# Mutating a nanobody against a DUF116 domain-containing protein

The target is a DUF116 domain-containing protein from the TACK group.

Target sequence: MPYRFNFDLSAVPRQFFEEILRASYERGIHKRMANKAMYLVRMFKLDELTGLDLQNAITVVEDMLEICIMSEMGRRKFGNAKRKALFLPHCSRKYMDSRCKAIFDESIPSYLCQKCSSDCLIRRAIEIAEERGYDVYVVPGGSCIPKILERGGYDAVVGVACGMELKLASKFLSNIPAQGIPLVKNGCSLTRFDLDSLKRALI

Starting nanobody, numbered sequentially along its chain: QVQLQESGGGLVEAGGSLRLSCLGSGLISSFRLVGWFRQAPGKEREFVASIDLRNGKLNYADSVKGRFTISRDNAKNTVYLQMSSLKPEDTAVYYCAGFGHPTPEVWGQGTQVTVSS

Structure prediction before any mutation:
């Protein structure tokens, strides 16, 4: 289920992501998730930055922290992976109209990026992932992922989606090492994610 | 993996025509889609045209619509770019690329097209 609200953390300082990662390694963090999330919301003034009420901002950060914890556990198991997949959301494309020349291949399903714009976040992510041996899928929704995984024989997965969707997806991927990169800007189009976090995950 | 090789580039006067060819080392139909791209000196690579090999759908950049035609010859295992009414701003290295899943896509080495005024 997507969030019932929109947010944009694109202007958050880089230090925020460093603090999330550091917190994911704290002893006993699983017992202090909500308190840590509240601390980070106040430290970076995320309710002011996003216009969310305090409780919704805490929810977003708590989900990001949970995804980071899960991802760091999964990352430790990537070293022997031979077949690796990256799932990207189509809504992170620079253009959602005919200016994007991507073709939707229903048989997969996935959008086939034709690398039209050099500053497209999807294109940049694809180029990095392909260089590192990943098969890349640009999907219209998370329901496509199980179908693709059933056919592909992947032994490691990286996914980009909202934190709530990543938490739900992690319950279906218990047998495959996985890492998640939560969206920093959600919505129906022009969604964003942190490319440095993605680069770190693509091992 | 199918490799792609471009040919047909060269020097041509403004208003002239050239036909570029993209030949596969194996069946080019193993790609879902073949596209042409170009890169002029000091500029980023840009999309020119593509053909969806499953359903025949064509796409063109606005800058080449009406002047360029992408086509396919199954018997020769080749995708073509017919360029007409060439302008000096069409000068670039032209690449063909094959797209499909799983990734990555395959790129040719490029062929130079130079349009003199």
């Amino acid at each position: 289920m997507p969030y019932r609200f929109n947010f944009d953390l694109s202007a958050v300082p880089r230090q925020f992501f460093e603090e999330i990662l550091r917190a994911s390694y704290e002893r006993g963090i699983h017992k202090r998730m909500a308190n840590k999330a509240m601390y980070l919301v106040r430290m970076f003034k995320l309710d002011e930055l996003t216009g969310l009420d305090l409780q919704n901002a805490i929810t977003v950060v708590e989900d990001m922290l949970e995804i980071c914890i899960m991802s760091e556990m999964g990352r430790r198991k990537f070293g022997n992976a031979k077949r690796k997949a990256l799932f990207l959301p189509h809504c992170s494309r620079k253009y959602m109209d005919s200016r994007c020349k991507a073709i939707f291949d229903e048989s997969i399903p996935s959008y086939l990026c034709q690398k039209c714009s050099s500053d497209c976040l999807i294109r940049r992510a694809i180029e990095i992932a392909e260089e590192r041996g990943y098969d890349v899928y640009v999907v219209p929704g998370g329901s496509c992922i199980p179908k693709i995984l059933e056919r592909g024989g992947y032994d490691a997965v990286v996914g980009v989606a909202c934190g709530m969707e990543l938490k739900l997806a992690s319950k279906f991927l218990s047998n495959i090492p996985a890492q998640g990169i939560p969206l920093v800007k959600n919505g129906c189009s022009l969604t964003r994610f942190d490319l440095d976090s993605l680069k770190r995950a693509l091992i | 993996q199918v490799q792609l090789q471009e040919s047909g580039g060269g020097l041509v006067e403004a208003g002239g025509s050239l036909r570029l060819s993209c030949l596969g080392s194996g069946l080019i139909s193993s790609f879902r889609l073949v596209g042409w791209f170009r890169q002029a000196p000091g500029k980023e690579r840009e999309f020119v045209a593509s053909i969806d090999l499953r359903n025949g759908k064509l796409n063109y950049a606005d800058s080449v619509k009406g002047r360029f035609t992408i086509s396919r010859d199954n018997a020769k295992n080749t995708v073509y770019l017919q360029m007409s009414s060439l302008k000096p701003e069409d000068t670039a290295v032209y690449y063909c690329a094959g797209f499909g899943h799983p990734t990555p896509e395959v790129w040719g080495q490029g062929t130079q097209v130079t349009v003199s005024s």

All structures and binding outcomes here are computed predictions, not measurements.

## Pro102Tyr

Problem: Pro102, in the binder's CDR3 loop, only grazes target Asp135. What happens with a large aromatic tyrosine there?

Solution: The candidate scores below the starting design, which remains the running best. It cannot be placed reliably on the target. Proline may matter for shaping the loop.

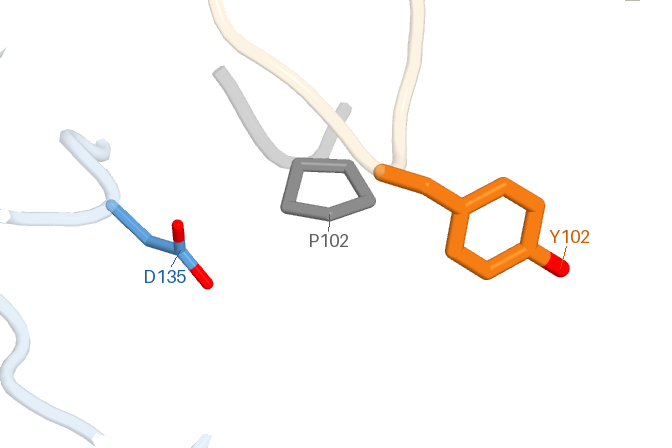
Pro102Tyr is overlaid on the earlier pose near target Asp135, with the old side chain gray, the new one orange and target residues blue. These views use one predicted model apiece and draw its polar contacts as dashes; some don't hold up in repeat predictions, and the text doesn't count them.

## Thr103Arg

Problem: Binder Thr103, in CDR3, hydrogen-bonds to the backbone of target Val136. How does a long, positive arginine compare?

Solution: Predicted affinity is higher, and Thr103Arg joins the running best. Arg103 finds no stable partner, although binder Arg32 gains packing against target Ile103. These contacts do not clearly explain the gain.

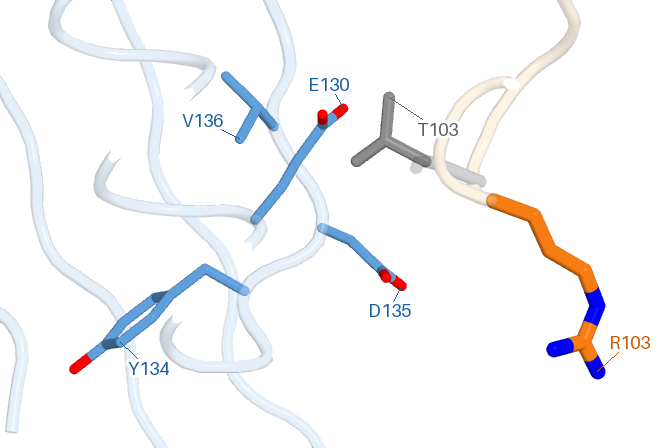
Thr103Arg is shown with target Glu130, Tyr134, Asp135 and Val136.

## Asp52Glu

Problem: Binder Asp52, in CDR2, brushes target Ile103. Does it matter if the same charge reaches one carbon farther?

Solution: The candidate scores far below the running best and has no dependable binding pose. The longer side chain may not fit here.

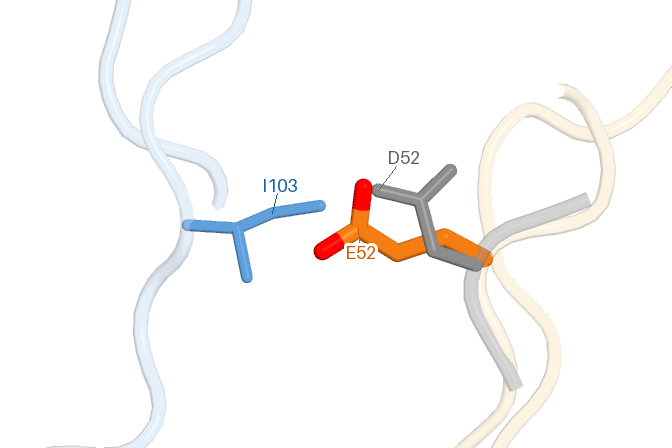
Asp52Glu is shown beside target Ile103.

## Leu33His

Problem: Binder Leu33, in CDR1, rests against target Ile103 and Gln114. What does histidine do in its place?

Solution: This version is predicted to bind far more weakly. No reliable pose emerges, perhaps because a flat, polar ring substitutes poorly for a branched hydrocarbon.

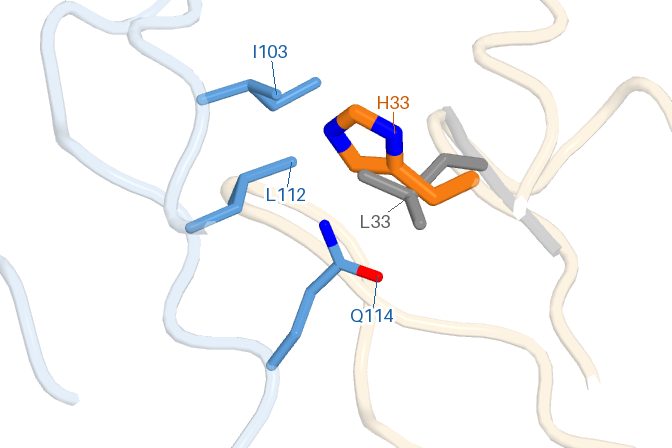
Leu33His is overlaid on the earlier pose with target Ile103, Leu112 and Gln114.

## Gly100Ser

Problem: Binder Gly100, in CDR3, makes only glancing contact with target Leu112. What follows from giving it serine's small side chain?

Solution: The candidate comes out far ahead in the prediction, and Gly100Ser is carried forward. Ser100 has no lasting target contact, so the cause is unclear. Serine allows fewer backbone conformations than glycine and may steady the loop.

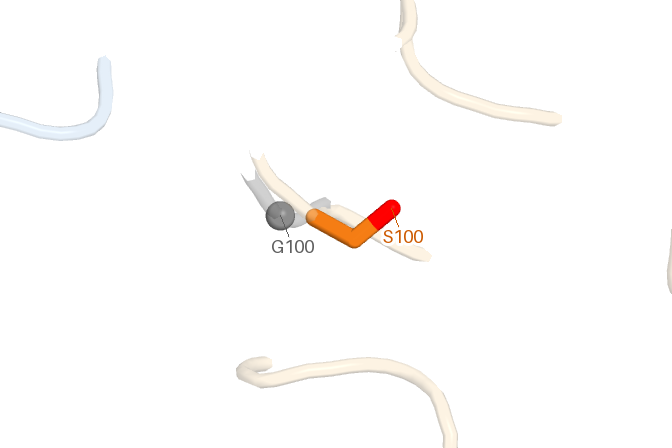
Gly100Ser is shown with no target residue near enough to draw.

## Leu33Val

Problem: Binder Leu33 lies against target Ile103 and Gln114. How does the shorter, still hydrophobic valine fare?

Solution: It underperforms the running best in silico. Val33 reaches target Ile103 but not Gln114, and binder Arg32 loses its packing with Ile103. Valine probably fills this space less well than leucine.

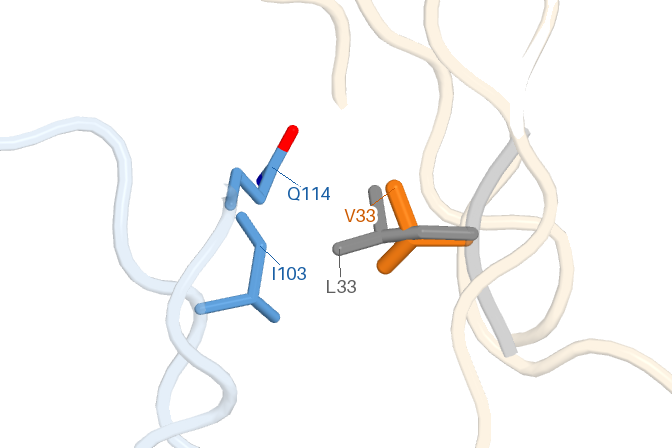
Leu33Val is shown with target Ile103 and Gln114.

## Arg54Gly

Problem: Binder Arg54, in CDR2, forms a salt bridge with target Asp105. What if the side chain is removed altogether?

Solution: Predicted affinity is about the same, and the running best keeps Arg54. Gly54 makes no persistent contact, suggesting that the bridge contributes little, as is common when water competes for the charges.

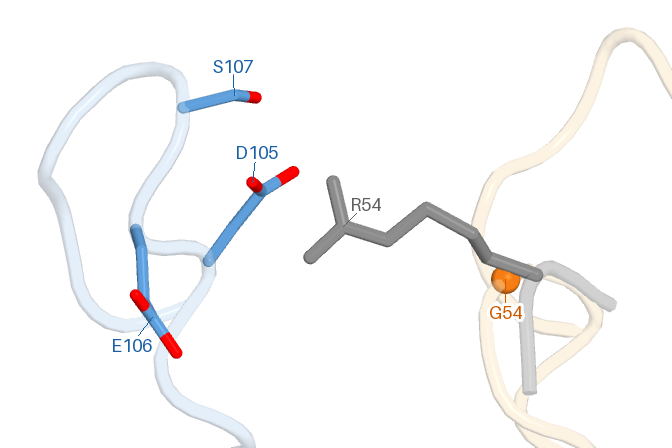
Arg54Gly is shown with target Asp105, Glu106 and Ser107.

## His101Tyr

Problem: Binder His101, in CDR3, sits against target Ile108, Leu112 and Tyr137 and hydrogen-bonds to the Val136 backbone. What does a larger ring do?

Solution: The candidate scores below the running best. Tyr101 contacts target Ile108, Ser110, Tyr111 and Leu112 and bonds to the Tyr111 backbone, while binder Leu33 picks up target Leu112. Tyrosine's bulk may push it into a less favorable position, away from Val136 and Tyr137.

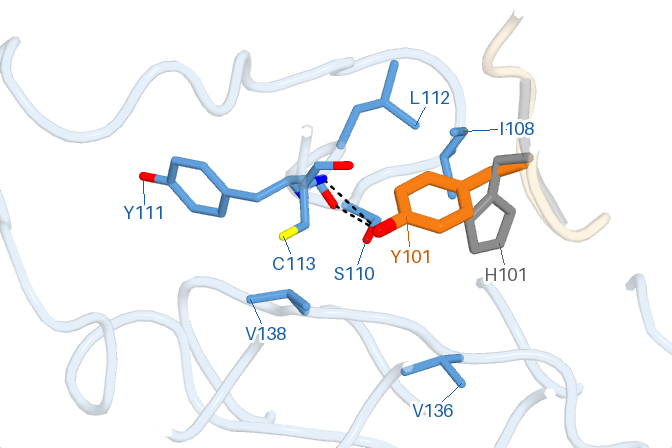
His101Tyr is shown among target residues including Ile108, Ser110, Tyr111 and Leu112.

## Pro104Ser

Problem: Binder Pro104, in CDR3, leans on target Glu130. What happens when its ring gives way to serine?

Solution: Predicted affinity is far lower. Ser104 has no consistent target contact. Binder Arg103 now meets target Glu130 and Tyr134, and binder Leu33 meets target Leu112, but these do not compensate. Proline likely supplies both packing and loop rigidity.

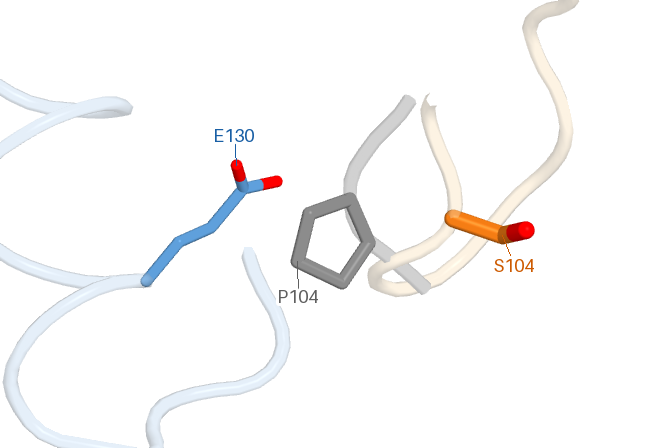
Pro104Ser is shown beside target Glu130.

## His101Ile

Problem: Binder His101 touches target Ile108, Leu112 and Tyr137 and bonds to the Val136 backbone. How does nonpolar isoleucine compare?

Solution: It comes out behind in the prediction. Ile101 keeps those packing partners and adds target Ser110, but loses the hydrogen bond. Binder Phe99 and Pro102 gain contact with target Leu112 and Tyr137, respectively. Despite this, branching next to the backbone may suit the site poorly.

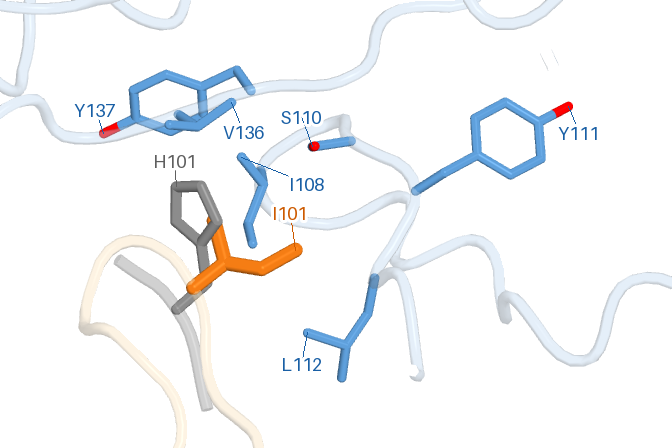
His101Ile is shown among target residues including Ile108, Leu112, Val136 and Tyr137.

## Glu105Thr

Problem: Binder Glu105, in CDR3, packs and forms a salt bridge with target Lys115, while lying near the similarly negative target Glu130. What does neutral threonine change?

Solution: The candidate is predicted to bind more tightly and becomes the running best. Thr105 hydrogen-bonds to both Lys115 and Glu130, and its backbone also bonds to Glu130. Trading repulsion for hydrogen bonds plausibly outweighs the lost bridge.

Elsewhere, binder Phe37, Arg45 and Asn59 gain contacts with target Lys115, Arg123 and Lys101, respectively. Binder Arg32 releases target Asp105, and binder Leu33 leaves target Ile103.

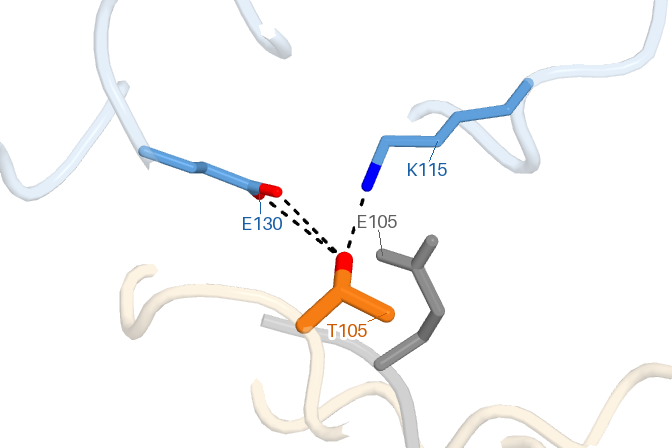
Glu105Thr is shown with target Lys115 and Glu130.

## His101Lys

Problem: Binder His101 now nestles against target Ile108, Ser110 and Leu112, hydrogen-bonding to Ser110. How does a flexible, positive lysine fare?

Solution: It scores far below the running best. Lys101 keeps Leu112 and forms a salt bridge with target Glu130, but abandons Ile108 and Ser110. Binder Pro102 loses its backbone bond to target Val136, and binder Arg103 its packing with target Asp135. The charge may draw the loop out of position.

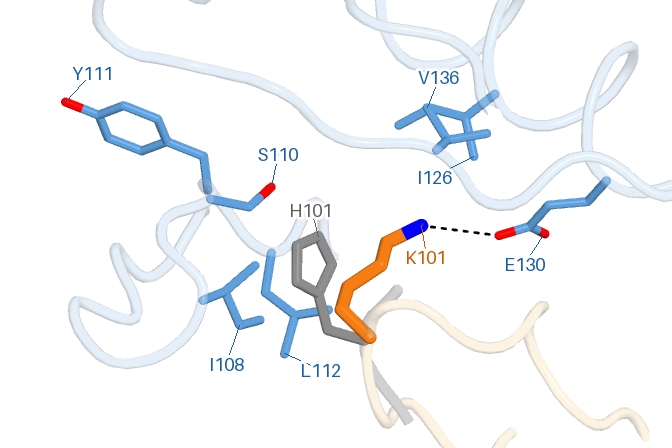
His101Lys is shown among target residues including Ile108, Ser110, Leu112 and Glu130.

## Asn59Asp

Problem: Binder Asn59, in CDR2, rests on target Lys101. What comes of placing a negative charge beside that lysine?

Solution: Predicted affinity is lower. Asp59 keeps the packing and adds a salt bridge, and binder Leu33 gains target Ile103 and Leu112, while binder Arg103 loses packing with target Asp135. Stripping water from the carboxylate may cost more than the bridge returns.

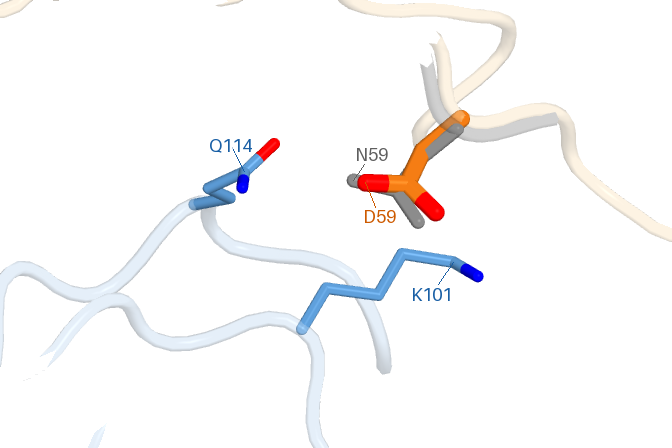
Asn59Asp is shown with target Lys101 and Gln114.

## Leu33Met

Problem: Binder Leu33 now packs against target Gln114 alone. What does a longer, unbranched methionine do?

Solution: The candidate underperforms in silico. Met33 reaches target Ile103 as well as Gln114, and binder His101 gains target Tyr137, so the contacts do not explain the drop. Holding flexible methionine still may carry a cost.

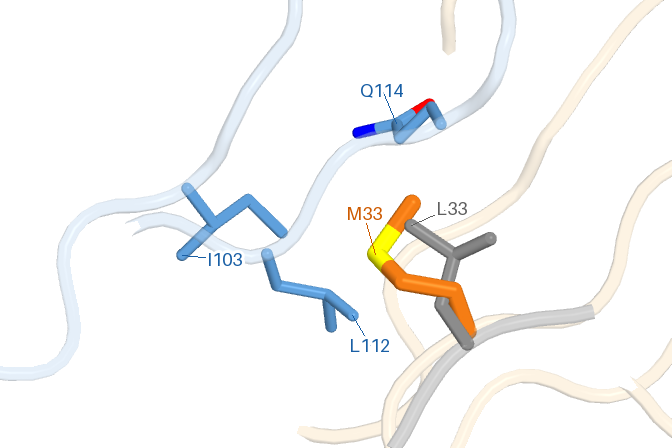
Leu33Met is shown with target Ile103, Leu112 and Gln114.

## Asp52Val

Problem: Binder Asp52 still only skims target Ile103. What about valine, compact and uncharged?

Solution: It scores about level with the running best, which keeps Asp52. Val52 likewise just grazes Ile103. Binder Arg32 regains its bridge to target Asp105 and binder Leu33 gains target Leu112, while binder His101 loses target Ile108. Given the glutamate result, length seems more important here than charge.

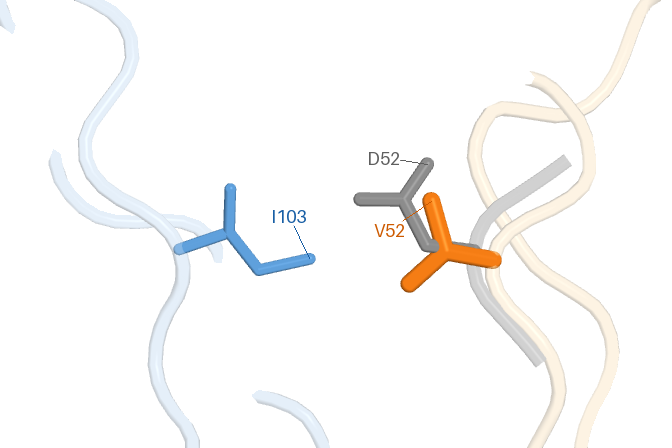
Asp52Val is shown beside target Ile103.

## Asn59Tyr

Problem: Binder Asn59 lies against target Lys101. How does an aromatic ring compare?

Solution: Predicted binding is essentially unchanged, so Asn59 stays. Tyr59 contacts target Lys101 and Ile103, while binder Leu33 and Phe47 gain target Leu112 and Lys101, respectively. The site appears to tolerate neutral bulk without rewarding it.

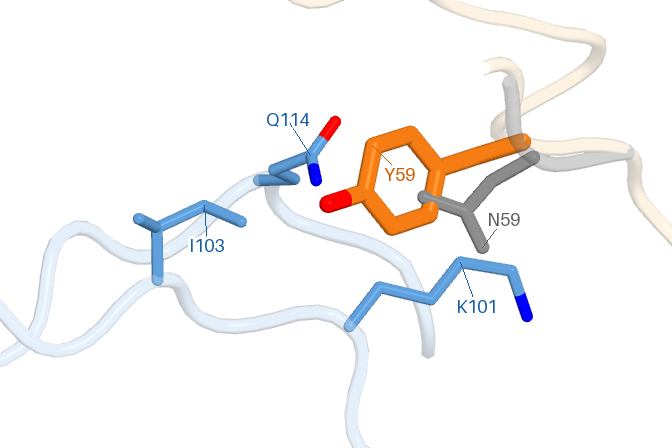
Asn59Tyr is shown with target Lys101, Ile103 and Gln114.

## His101Leu

Problem: Binder His101 contacts target Ile108, Ser110 and Leu112, with a hydrogen bond to Ser110. What does leucine make of this site?

Solution: The two finish about even in the prediction, and His101 stays. Leu101 keeps the same packing partners without the hydrogen bond. The Pro102 backbone bond and Arg103 packing that the binder loses with lysine vanish here too, so they cannot alone explain lysine's result. Moderate size, no fixed charge and branching farther from the backbone may be what histidine and leucine share.

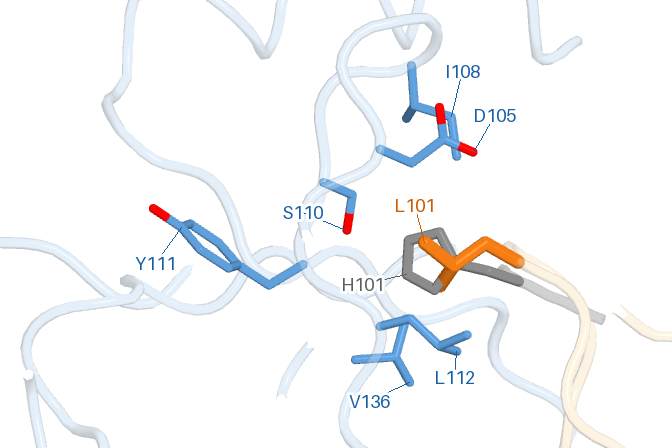
His101Leu is shown among target residues including Ile108, Ser110 and Leu112.

## Thr103Arg/Gly100Ser/Glu105Thr

The best design overall carries these three CDR3 mutations and is predicted to bind far more tightly than the start, with a confidently modelled interface.

Final sequence: QVQLQESGGGLVEAGGSLRLSCLGSGLISSFRLVGWFRQAPGKEREFVASIDLRNGKLNYADSVKGRFTISRDNAKNTVYLQMSSLKPEDTAVYYCAGFSHPRPTVWGQGTQVTVSS

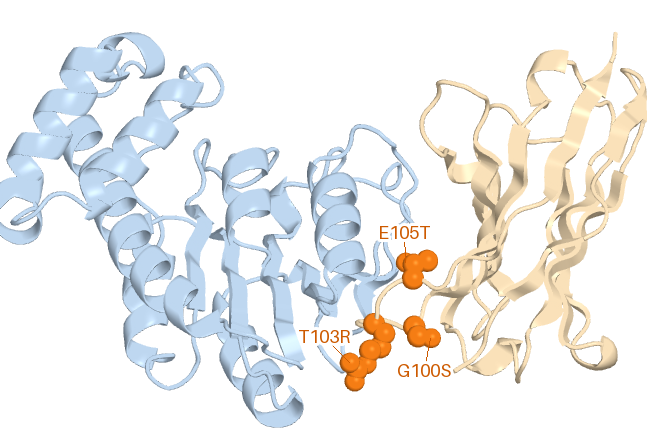
The final complex shows the target in pale blue, the binder in pale orange and the Thr103Arg/Gly100Ser/Glu105Thr side chains as orange spheres.

The predictions favor an interface carried mainly by CDR3. Binder Phe99 covers target Leu112, Gln114 and Lys115, and histidine or leucine at binder position 101 fits against target Ile108, Ser110 and Leu112. Binder Ser100, Pro102 and Pro104 probably hold the loop's shape. Binder Arg103 ends up in a salt bridge with target Asp135, despite nearby target Arg83. Binder position 105 favors a neutral hydrogen-bonding side chain between target Lys115 and Glu130.

Elsewhere on the binder, the predictions favor leucine at 33, a short side chain at 52 and a neutral one at 59, while Arg54 appears dispensable. They disfavor replacing the two prolines, putting tyrosine, isoleucine or lysine at 101, and adding a charge merely because an opposite one lies nearby.